Side-chain replacements in a nanobody designed against the addiction module toxin RelE

Target, RelE from Bacteroidota: MKKLFDISFEDDALEFIEKLEPKAAEKVFKILERAQHEQDPKFFSKLTKSIWEFRIKFFGQEYRLLAFWHTEVKSLVICTHGFEKKTQKTPPNEIKKAEERRKNILKEN

Starting nanobody (VHH): QVQLVESGGGLVQPGGSLRLSCAASGFTVSSAFMTWVRQAPGKGPEWIADINYHGETHRDDSTKGRFTISRDNAKNTLYLQMTSLKPEDTALYYCTAEIYTPEHFRDGPKYRGPGTQVTVSS

This is the structural model for those sequences.
């Protein structure tokens, strides 16, 4: 199976996953791997103009990992942080956080 | 061919309401990341709101909740409900689409319509 992109995790993203129950964390990594091999918006899709999201469901719980495409490193997705989604909409604060990190990371290139 | 055609604009008094429509053909609105943008004379384009494949919407807080984006998958149409209109809302309003396909997963082709004029004046 051909991997479509690599994922680099920011510390906050890893910390989120590490705080999950082991089975939930396992599901997160399995869905991330599927997203890397399948072009299916069910798992990974555009959230705003520049921010993308991984979507994970686990026994009625919904997790989101926010991410963006690196502009200079080919086929690289930077995952900024994660949260548990409690409503239908991604909270605006989470989007602002991802966007600020995107700007900081891309400007350092 | 992909087409986007806006309608529903016009002249309206301050405080009034309008519902803009963006009829899509050549693709399914549920397979696209779609936006409403406005452009007033002498100004650059201003993003208003967007909706993704999952039906999740995001809007510019500067409109203070007066504008709501939605879509009707059966009619293949995107909407912008505008309320409490003010003179500063006067602009050309148009929709855009970035179409998701396996060939264009990351950055699909971008389309926009010709727009519909909204004029808020007493």
């Amino acid at each position: 199976m051909k991997k479509l992109f690599d994922i680099s995790f920011e510390d906050d993203a890893l910390e989120f996953i590490e705080k999950l129950e082991p089975k939930a964390a396992e599901k997160v990594f399995k869905i991330l791997e599927r997203a890397q091999h399948e072009q299916d918006p069910k798992f990974f899709s555009k959230l705003t103009k520049s921010i993308w999201e991984f979507r994970i469901k686990f026994f009625g719980q919904e997790y989101r990992l926010l991410a963006f495409w690196h502009t200079e490193v080919k086929s690289l997705v930077i995952c900024t942080h994660g949260f548990e989604k409690k409503t239908q909409k991604t909270p605006p604060n989470e989007i602002k956080k991802a966007e600020e990190r995107r700007k900081n990371i891309l400007k350092e290139n | 061919q992909v087409q986007l055609v806006e309608s529903g604009g016009g002249l309206v008094q301050p405080g009034g309401s309008l519902r803009l429509s963006c009829a899509a053909s050549g693709f399914t609105v549920s397979s696209a990341f779609m936006t409403w943008v406005r452009q007033a004379p002498g100004k650059g384009p201003e993003w208003i709101a967007d909706i993704n494949y999952h039906g999740e919407t995001h809007r510019d807080d500067s409109t203070k909740g007066r504008f709501t984006i939605s879509r009707d998958n059966a009619k293949n149409t995107l909407y912008l409900q505008m309320t409490s209109l003010k003179p500063e809302d006067t602009a050309l309003y148009y929709c855009t689409a970035e179409i998701y396909t396996p060939e264009h997963f990351r950055d699909g082709p971008k389309y926009r319509g010709p727009g519909t004029q909204v004029t808020v004046s007493s």

In the starting model, binder F33 in CDR1 lay against target K46, T48 and K49. CDR2 met a surface that included target P41, S45 and L47 and the basic residues R55 and K85, while CDR3 reached target Q39, K46, W52 and W69. Residues are numbered sequentially along each chain, without an antibody numbering scheme. All structures and binding outcomes described here were computed, and none was measured.

The first design carried P102V, replacing a CDR3 proline that only grazed target Q39. The replacement appeared inconsequential for predicted binding. V102 formed a hydrogen bond to target Q39 through its backbone, but this brought no evident advantage, and the starting design remained the current lead.

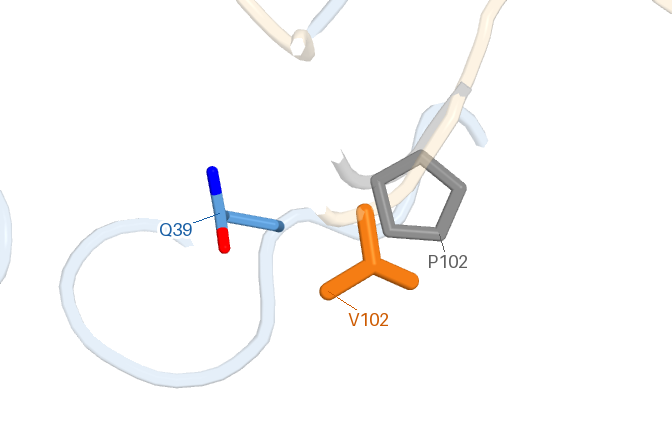
P102V beside target Q39, with the old side chain in gray, the new one in orange and target residues in blue. The close-ups each come from a single predicted structure, whose polar contacts are dashed; the text goes by what most predictions agree on, which may be fewer bonds.

E56R and R106V were made together. In CDR2, E56 had formed salt bridges with target R55 and K85 while lying near the like-charged target E53; in CDR3, R106 had rested on target W69 and hydrogen-bonded to the backbone of target H70. The predicted outcome for engagement of the target was a loss. R56 touched target K89 without the salt bridges, and V106 kept only the contact with target W69. Either change could have been responsible, and neither was retained.

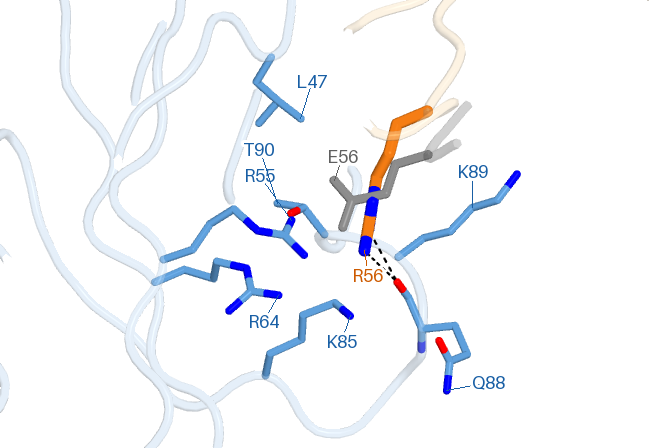
E56R among target residues including R55, R64, K85 and K89.

F105D replaced a CDR3 phenylalanine that sat against target Q39, F44 and W52. With the current lead as the baseline, it lowered predicted affinity. The variant could not be placed reliably on the target, so its contacts were uncertain. A short, charged side chain is costly to remove from water and probably suited this largely aromatic patch poorly.

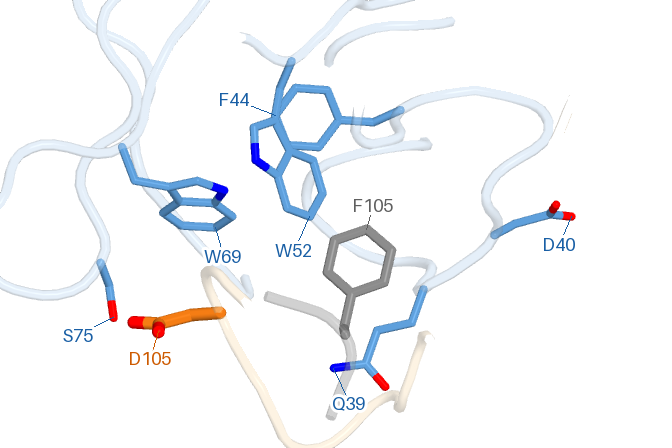
F105D laid onto the earlier design's pose, near target Q39, F44, W52 and W69.

Y53I replaced a CDR2 tyrosine that contacted target P41 and S45. It appeared highly beneficial to predicted binding, and the design became the current lead. I53 itself touched only target P41, but other binder residues gained contacts: N52 hydrogen-bonded to the backbone of target K46, E56 paired with target R64, and F105 reached target P41. The smaller side chain may have let the surrounding loops settle more closely on the target.

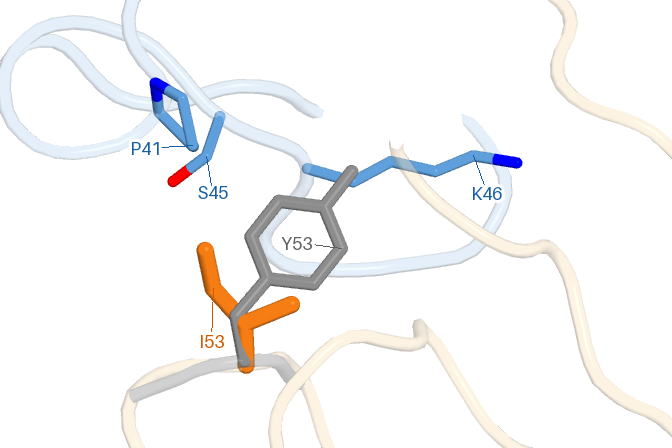
Y53I with target P41, S45 and K46.

E56K reversed the charge of a residue that now touched target L47 and formed salt bridges with target R55, R64 and K85. The computed outcome for engagement was a loss. K56 lay against target L47 and T90 and made no salt bridge. Although acidic target E53 was nearby, the basic residues probably set the charge preference at this position.

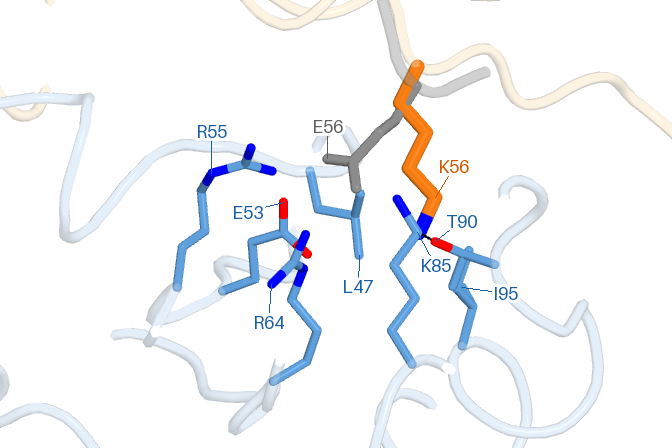
E56K with target L47, E53, R55, R64, K85 and T90.

H54Y and T57Y were combined in CDR2. H54 had hydrogen-bonded to target S45 and the P41 backbone and touched target K42 and R55, whereas T57 had no persistent contact. Relative to the current lead, the pair sharply lowered predicted affinity. Y54 kept the bond to target P41 but lost that to S45, and the Y57 backbone bonded to target K89. Binder N52 also lost its hydrogen bond, and E56 its salt bridge to target R55. The large rings may have displaced the loop, although their separate effects were not resolved.

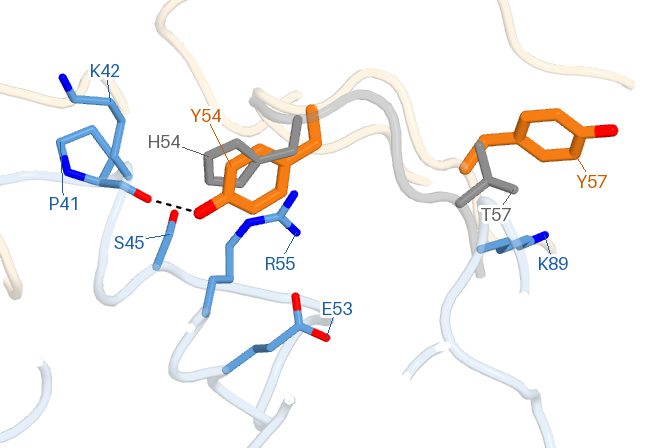
H54Y and T57Y with target P41, S45, R55 and K89.

R106Y replaced an arginine that, in the current lead, simply rested on target W69. It appeared detrimental to modelled binding. Y106 spread across target L4, F5, F44, W52 and W69, while CDR2 contacts shifted and binder E56 lost its salt bridge to target R64. The broader packing apparently did not compensate for removing the arginine and rearranging the interface.

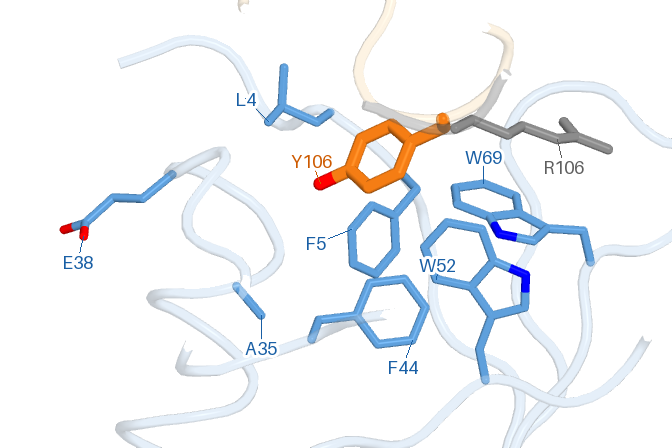
R106Y with target L4, F5, F44, W52 and W69.

E56R was then made alone, removing the glutamate that paired with target R55, R64 and K85. The predicted result was a loss of engagement. R56 retained only the contact with target L47. As with lysine, the likely cause was the loss of the salt bridges, perhaps compounded by repulsion from the basic patch.

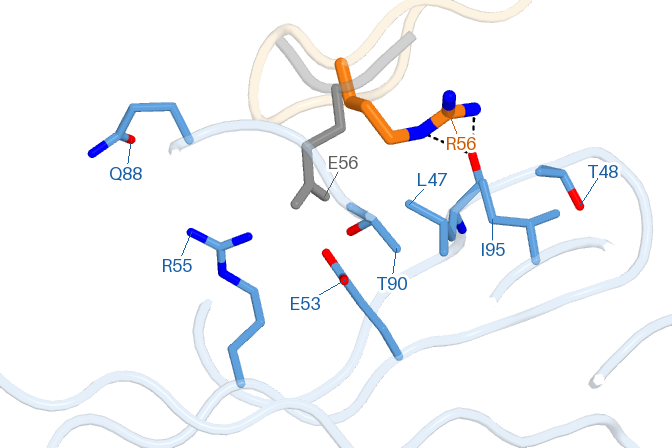
E56R with target L47, E53, R55 and T90.

Y100F and F105L were paired in CDR3. Y100 had hydrogen-bonded to the backbone of target Q39 and touched P41, and F105 had contacted target Q39, D40, P41, F44 and W52. Against the current lead, the pair lowered expected affinity. F100 lay instead on target K46 and W52, L105 met target L4, Q39 and W69, and binder E56 lost its salt bridge to target R55. The loop seemed to have shifted, but the loss could not be assigned to either replacement.

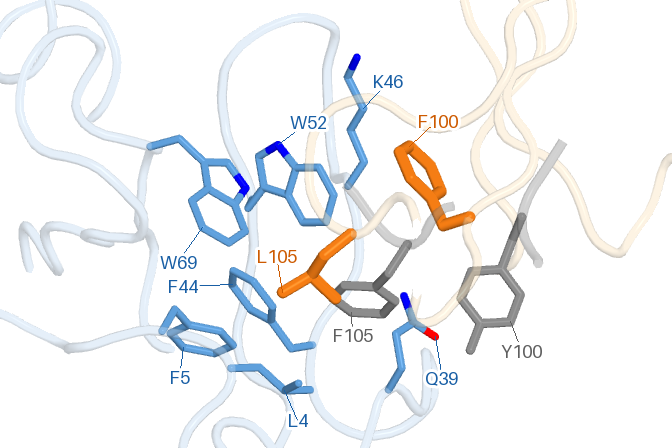
Y100F and F105L with target L4, Q39, K46, W52 and W69.

E56L put a nonpolar residue in place of the glutamate that touched target L47 and bridged to target R55, R64 and K85. It appeared detrimental to predicted binding. L56 still touched target L47 but could form no salt bridges. Because a neutral residue also fared worse, the negative charge itself was probably valuable, and repulsion alone was unlikely to explain the lysine and arginine results.

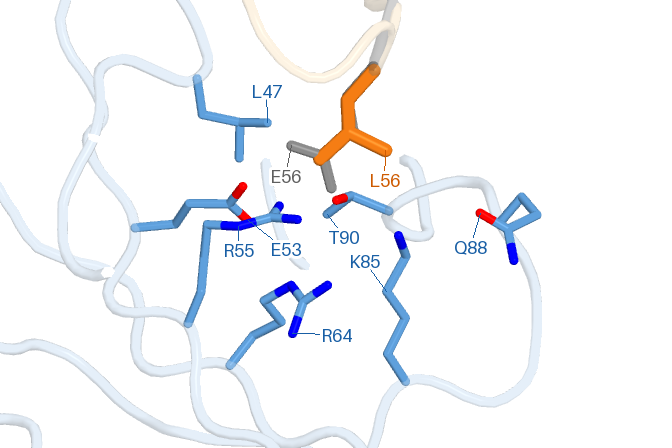
E56L with target L47, R55, R64 and K85.

P109L replaced a CDR3 proline that had no sustained contact with the target. The computed outcome for engagement was an improvement, and the design, carrying Y53I and P109L, became the current lead. L109 made no lasting contact either. Elsewhere, binder N52 moved its hydrogen bond from the backbone of target K46 to that of L47, and binder H58 met target L47. Binder E56 gained a hydrogen bond to target T90 while losing target L47 and R55. These exchanges did not clearly explain the gain; removing the proline may have allowed a more suitable CDR3 conformation.

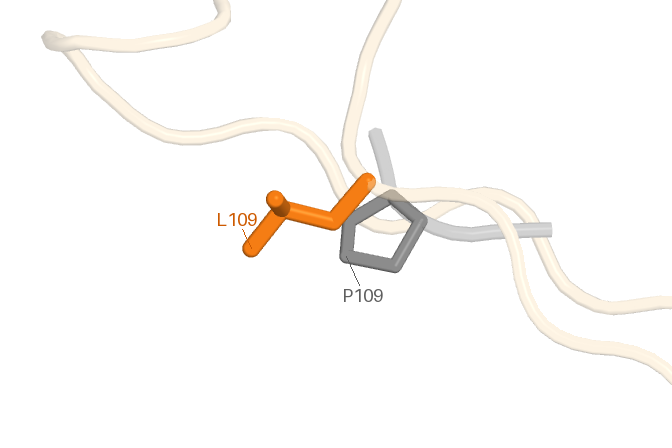
P109L, with no target residue close enough to be drawn.

E98D and R106M were made together in CDR3. E98 had formed a salt bridge with target K46, and R106 had lain on target W69 with a hydrogen bond to the H70 backbone. With the current lead as the baseline, the pair greatly lowered predicted affinity. D98 kept the salt bridge and M106 the packing, but the bond to target H70 disappeared, as did that from binder E56 to target T90. Binder K110 also came near the like-charged target K46. The shorter acid may have strained the loop, and methionine could not donate arginine's hydrogen bond, but neither effect was isolated.

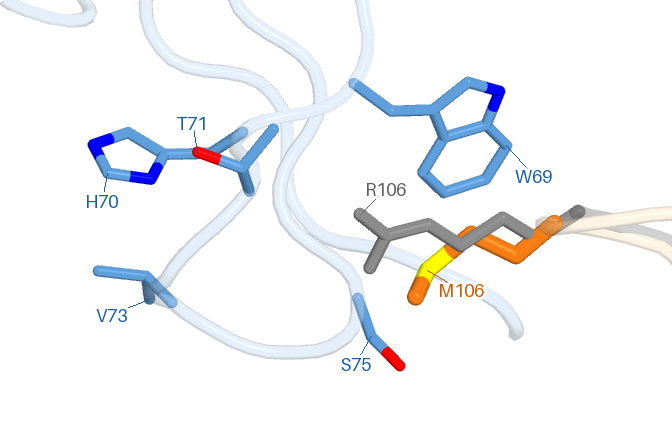
R106M with target W69, H70 and T71.

I53T was combined with Y100F. I53 had touched target P41, and Y100, in this lead, had rested on target K46 and W52 and hydrogen-bonded to K46. The pair appeared inconsequential for modelled binding and was not retained. T53 only brushed target P41 and S45, F100 kept the packing without the hydrogen bond, and binder E56 regained target R55. Threonine, like isoleucine, is branched and smaller than tyrosine, which suggested that compactness mattered more than extensive contact at position 53.

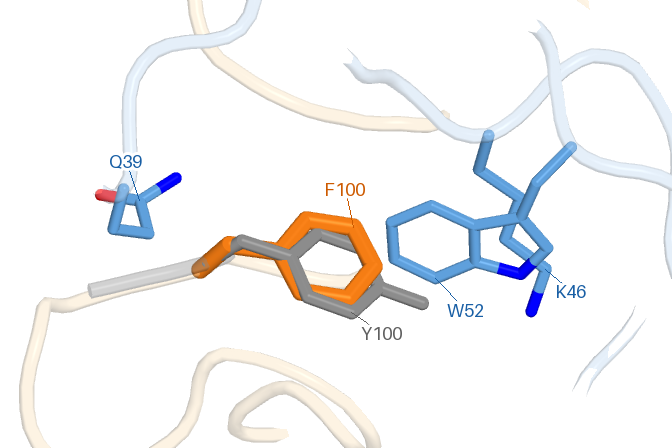
Y100F with target Q39, K46 and W52.

H58L replaced a CDR2 histidine lying against target L47 and T48. The predicted outcome for engagement was a loss. L58 touched target T48 but no longer L47, suggesting that a branched aliphatic side chain covered this surface less well than a flat ring.

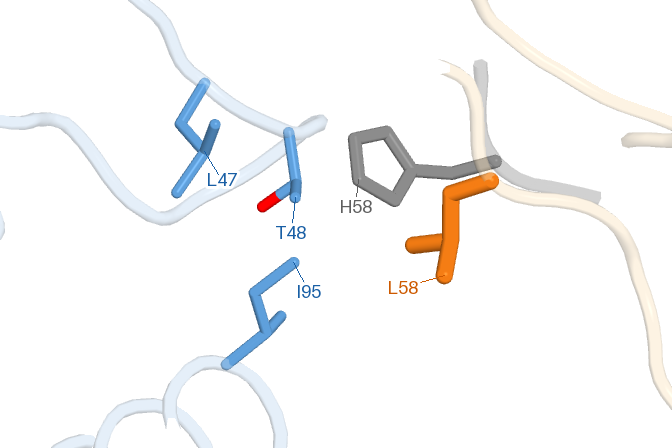
H58L with target L47, T48 and I95.

Y100F was made alone, removing the hydroxyl from the tyrosine that bonded to target K46 and lay on K46 and W52. It kept predicted affinity at about the level of the current lead and was not carried forward. F100 preserved the packing on both target residues, so in this pose the ring probably contributed more than the hydrogen bond.

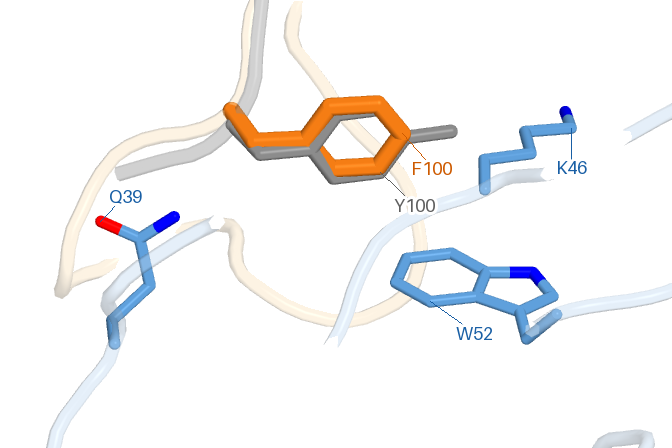
Y100F beside target Q39, K46 and W52.

H58W enlarged the ring that contacted target L47 and T48. It appeared to have little consequence for computed binding, and the current lead was unchanged. W58 kept target T48 and reached P92 and I95, but gave up L47. The added nonpolar contact may have roughly offset what was lost.

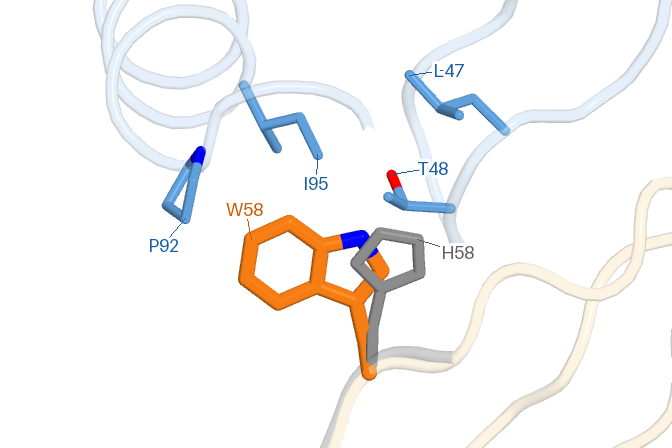
H58W with target L47, T48, P92 and I95.

R106Y was tested again, now in the lead containing L109, where the arginine both rested on target W69 and bonded to the H70 backbone. The modelled outcome for engagement was a large loss. Y106 stayed on target W69 and hydrogen-bonded to S75 instead of H70, and binder E56 lost its bond to target T90. Tyrosine thus fared worse in both backgrounds, suggesting that this site preferred a long, flexible, charged side chain.

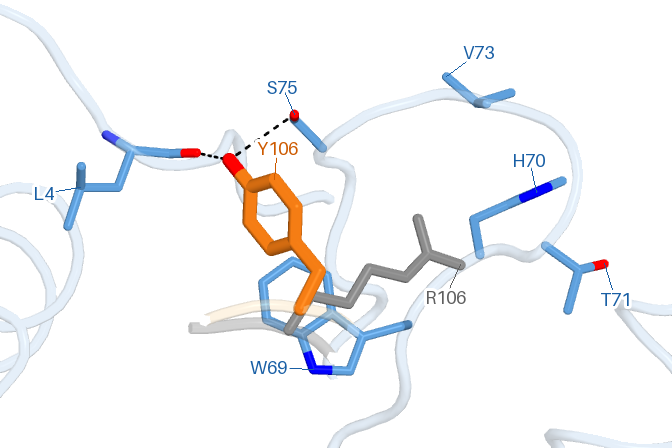
R106Y with target W69, H70 and S75.

H58F and F105L were introduced together. H58 had lain against target L47 and T48, and F105, in this lead, against target L4, Q39 and W69. With the current lead as the baseline, the pair raised predicted affinity, and both replacements were kept. F58 held target L47 and T48 and added I95, L105 kept the same partners as the phenylalanine, and binder I53 reached target S45. Phenylalanine at position 58 may have spanned target L47 and I95 in a way that leucine and tryptophan did not, but neither replacement was tested alone, so the gain belonged to the pair.

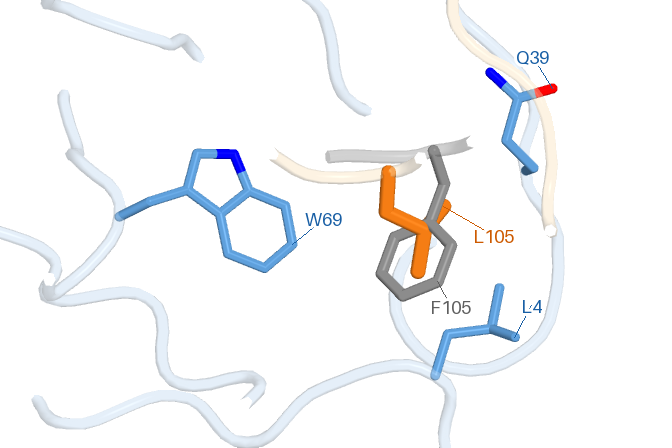
F105L with target L4, Q39 and W69.

The best design overall carried Y53I, H58F, F105L and P109L. Its predicted binding was far better than that of the starting nanobody, and its interface was modelled with confidence.

Final nanobody: QVQLVESGGGLVQPGGSLRLSCAASGFTVSSAFMTWVRQAPGKGPEWIADINIHGETFRDDSTKGRFTISRDNAKNTLYLQMTSLKPEDTALYYCTAEIYTPEHLRDGLKYRGPGTQVTVSS

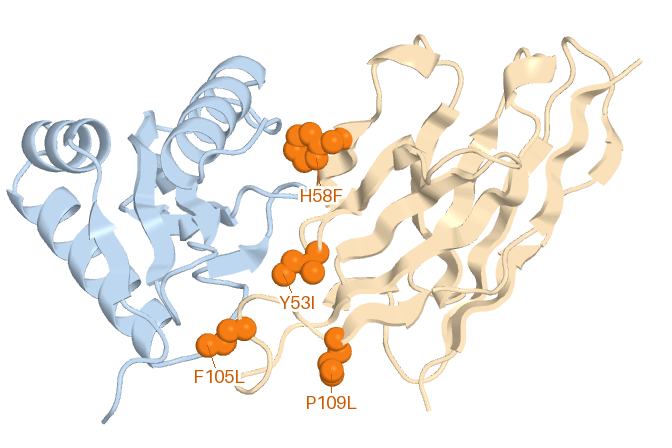
The final complex, with the target in pale blue, the binder in pale orange and the side chains that differ from the start as orange spheres.

Taken together, the predictions favored a binder that met the basic residues of RelE with acids and its nonpolar patches with side chains of suitable size. In CDR2, the clearest preference was for glutamate at position 56, which engaged target K85 and T90 in the final model. Position 53 favored a compact, branched residue against target P41, and position 58 a ring over target L47, T48 and I95, with phenylalanine in the best design. Binder H54 supplied hydrogen bonds to target P41, S45 and R55, and binder N52 bonded to the backbone of target L47. Binder F33 and framework W47 covered target K46, T48 and K49 between them, but were never varied.

In CDR3, the favored designs paired E98 with target K46 and placed tyrosine or phenylalanine at position 100 against target K46 and W52. They had a hydrophobic residue at position 105 and arginine at position 106 beside target W69 and H70. Leucine was preferred to proline at position 109, despite making no steady contact.

The predictions disfavored lysine, arginine or leucine at binder position 56, leucine at 58, aspartate at 105 and tyrosine at 53 or 106, as well as the pairs H54Y with T57Y and E98D with R106M. Added contacts alone were a poor guide to predicted binding, since larger side chains could gain them while polar interactions elsewhere were lost.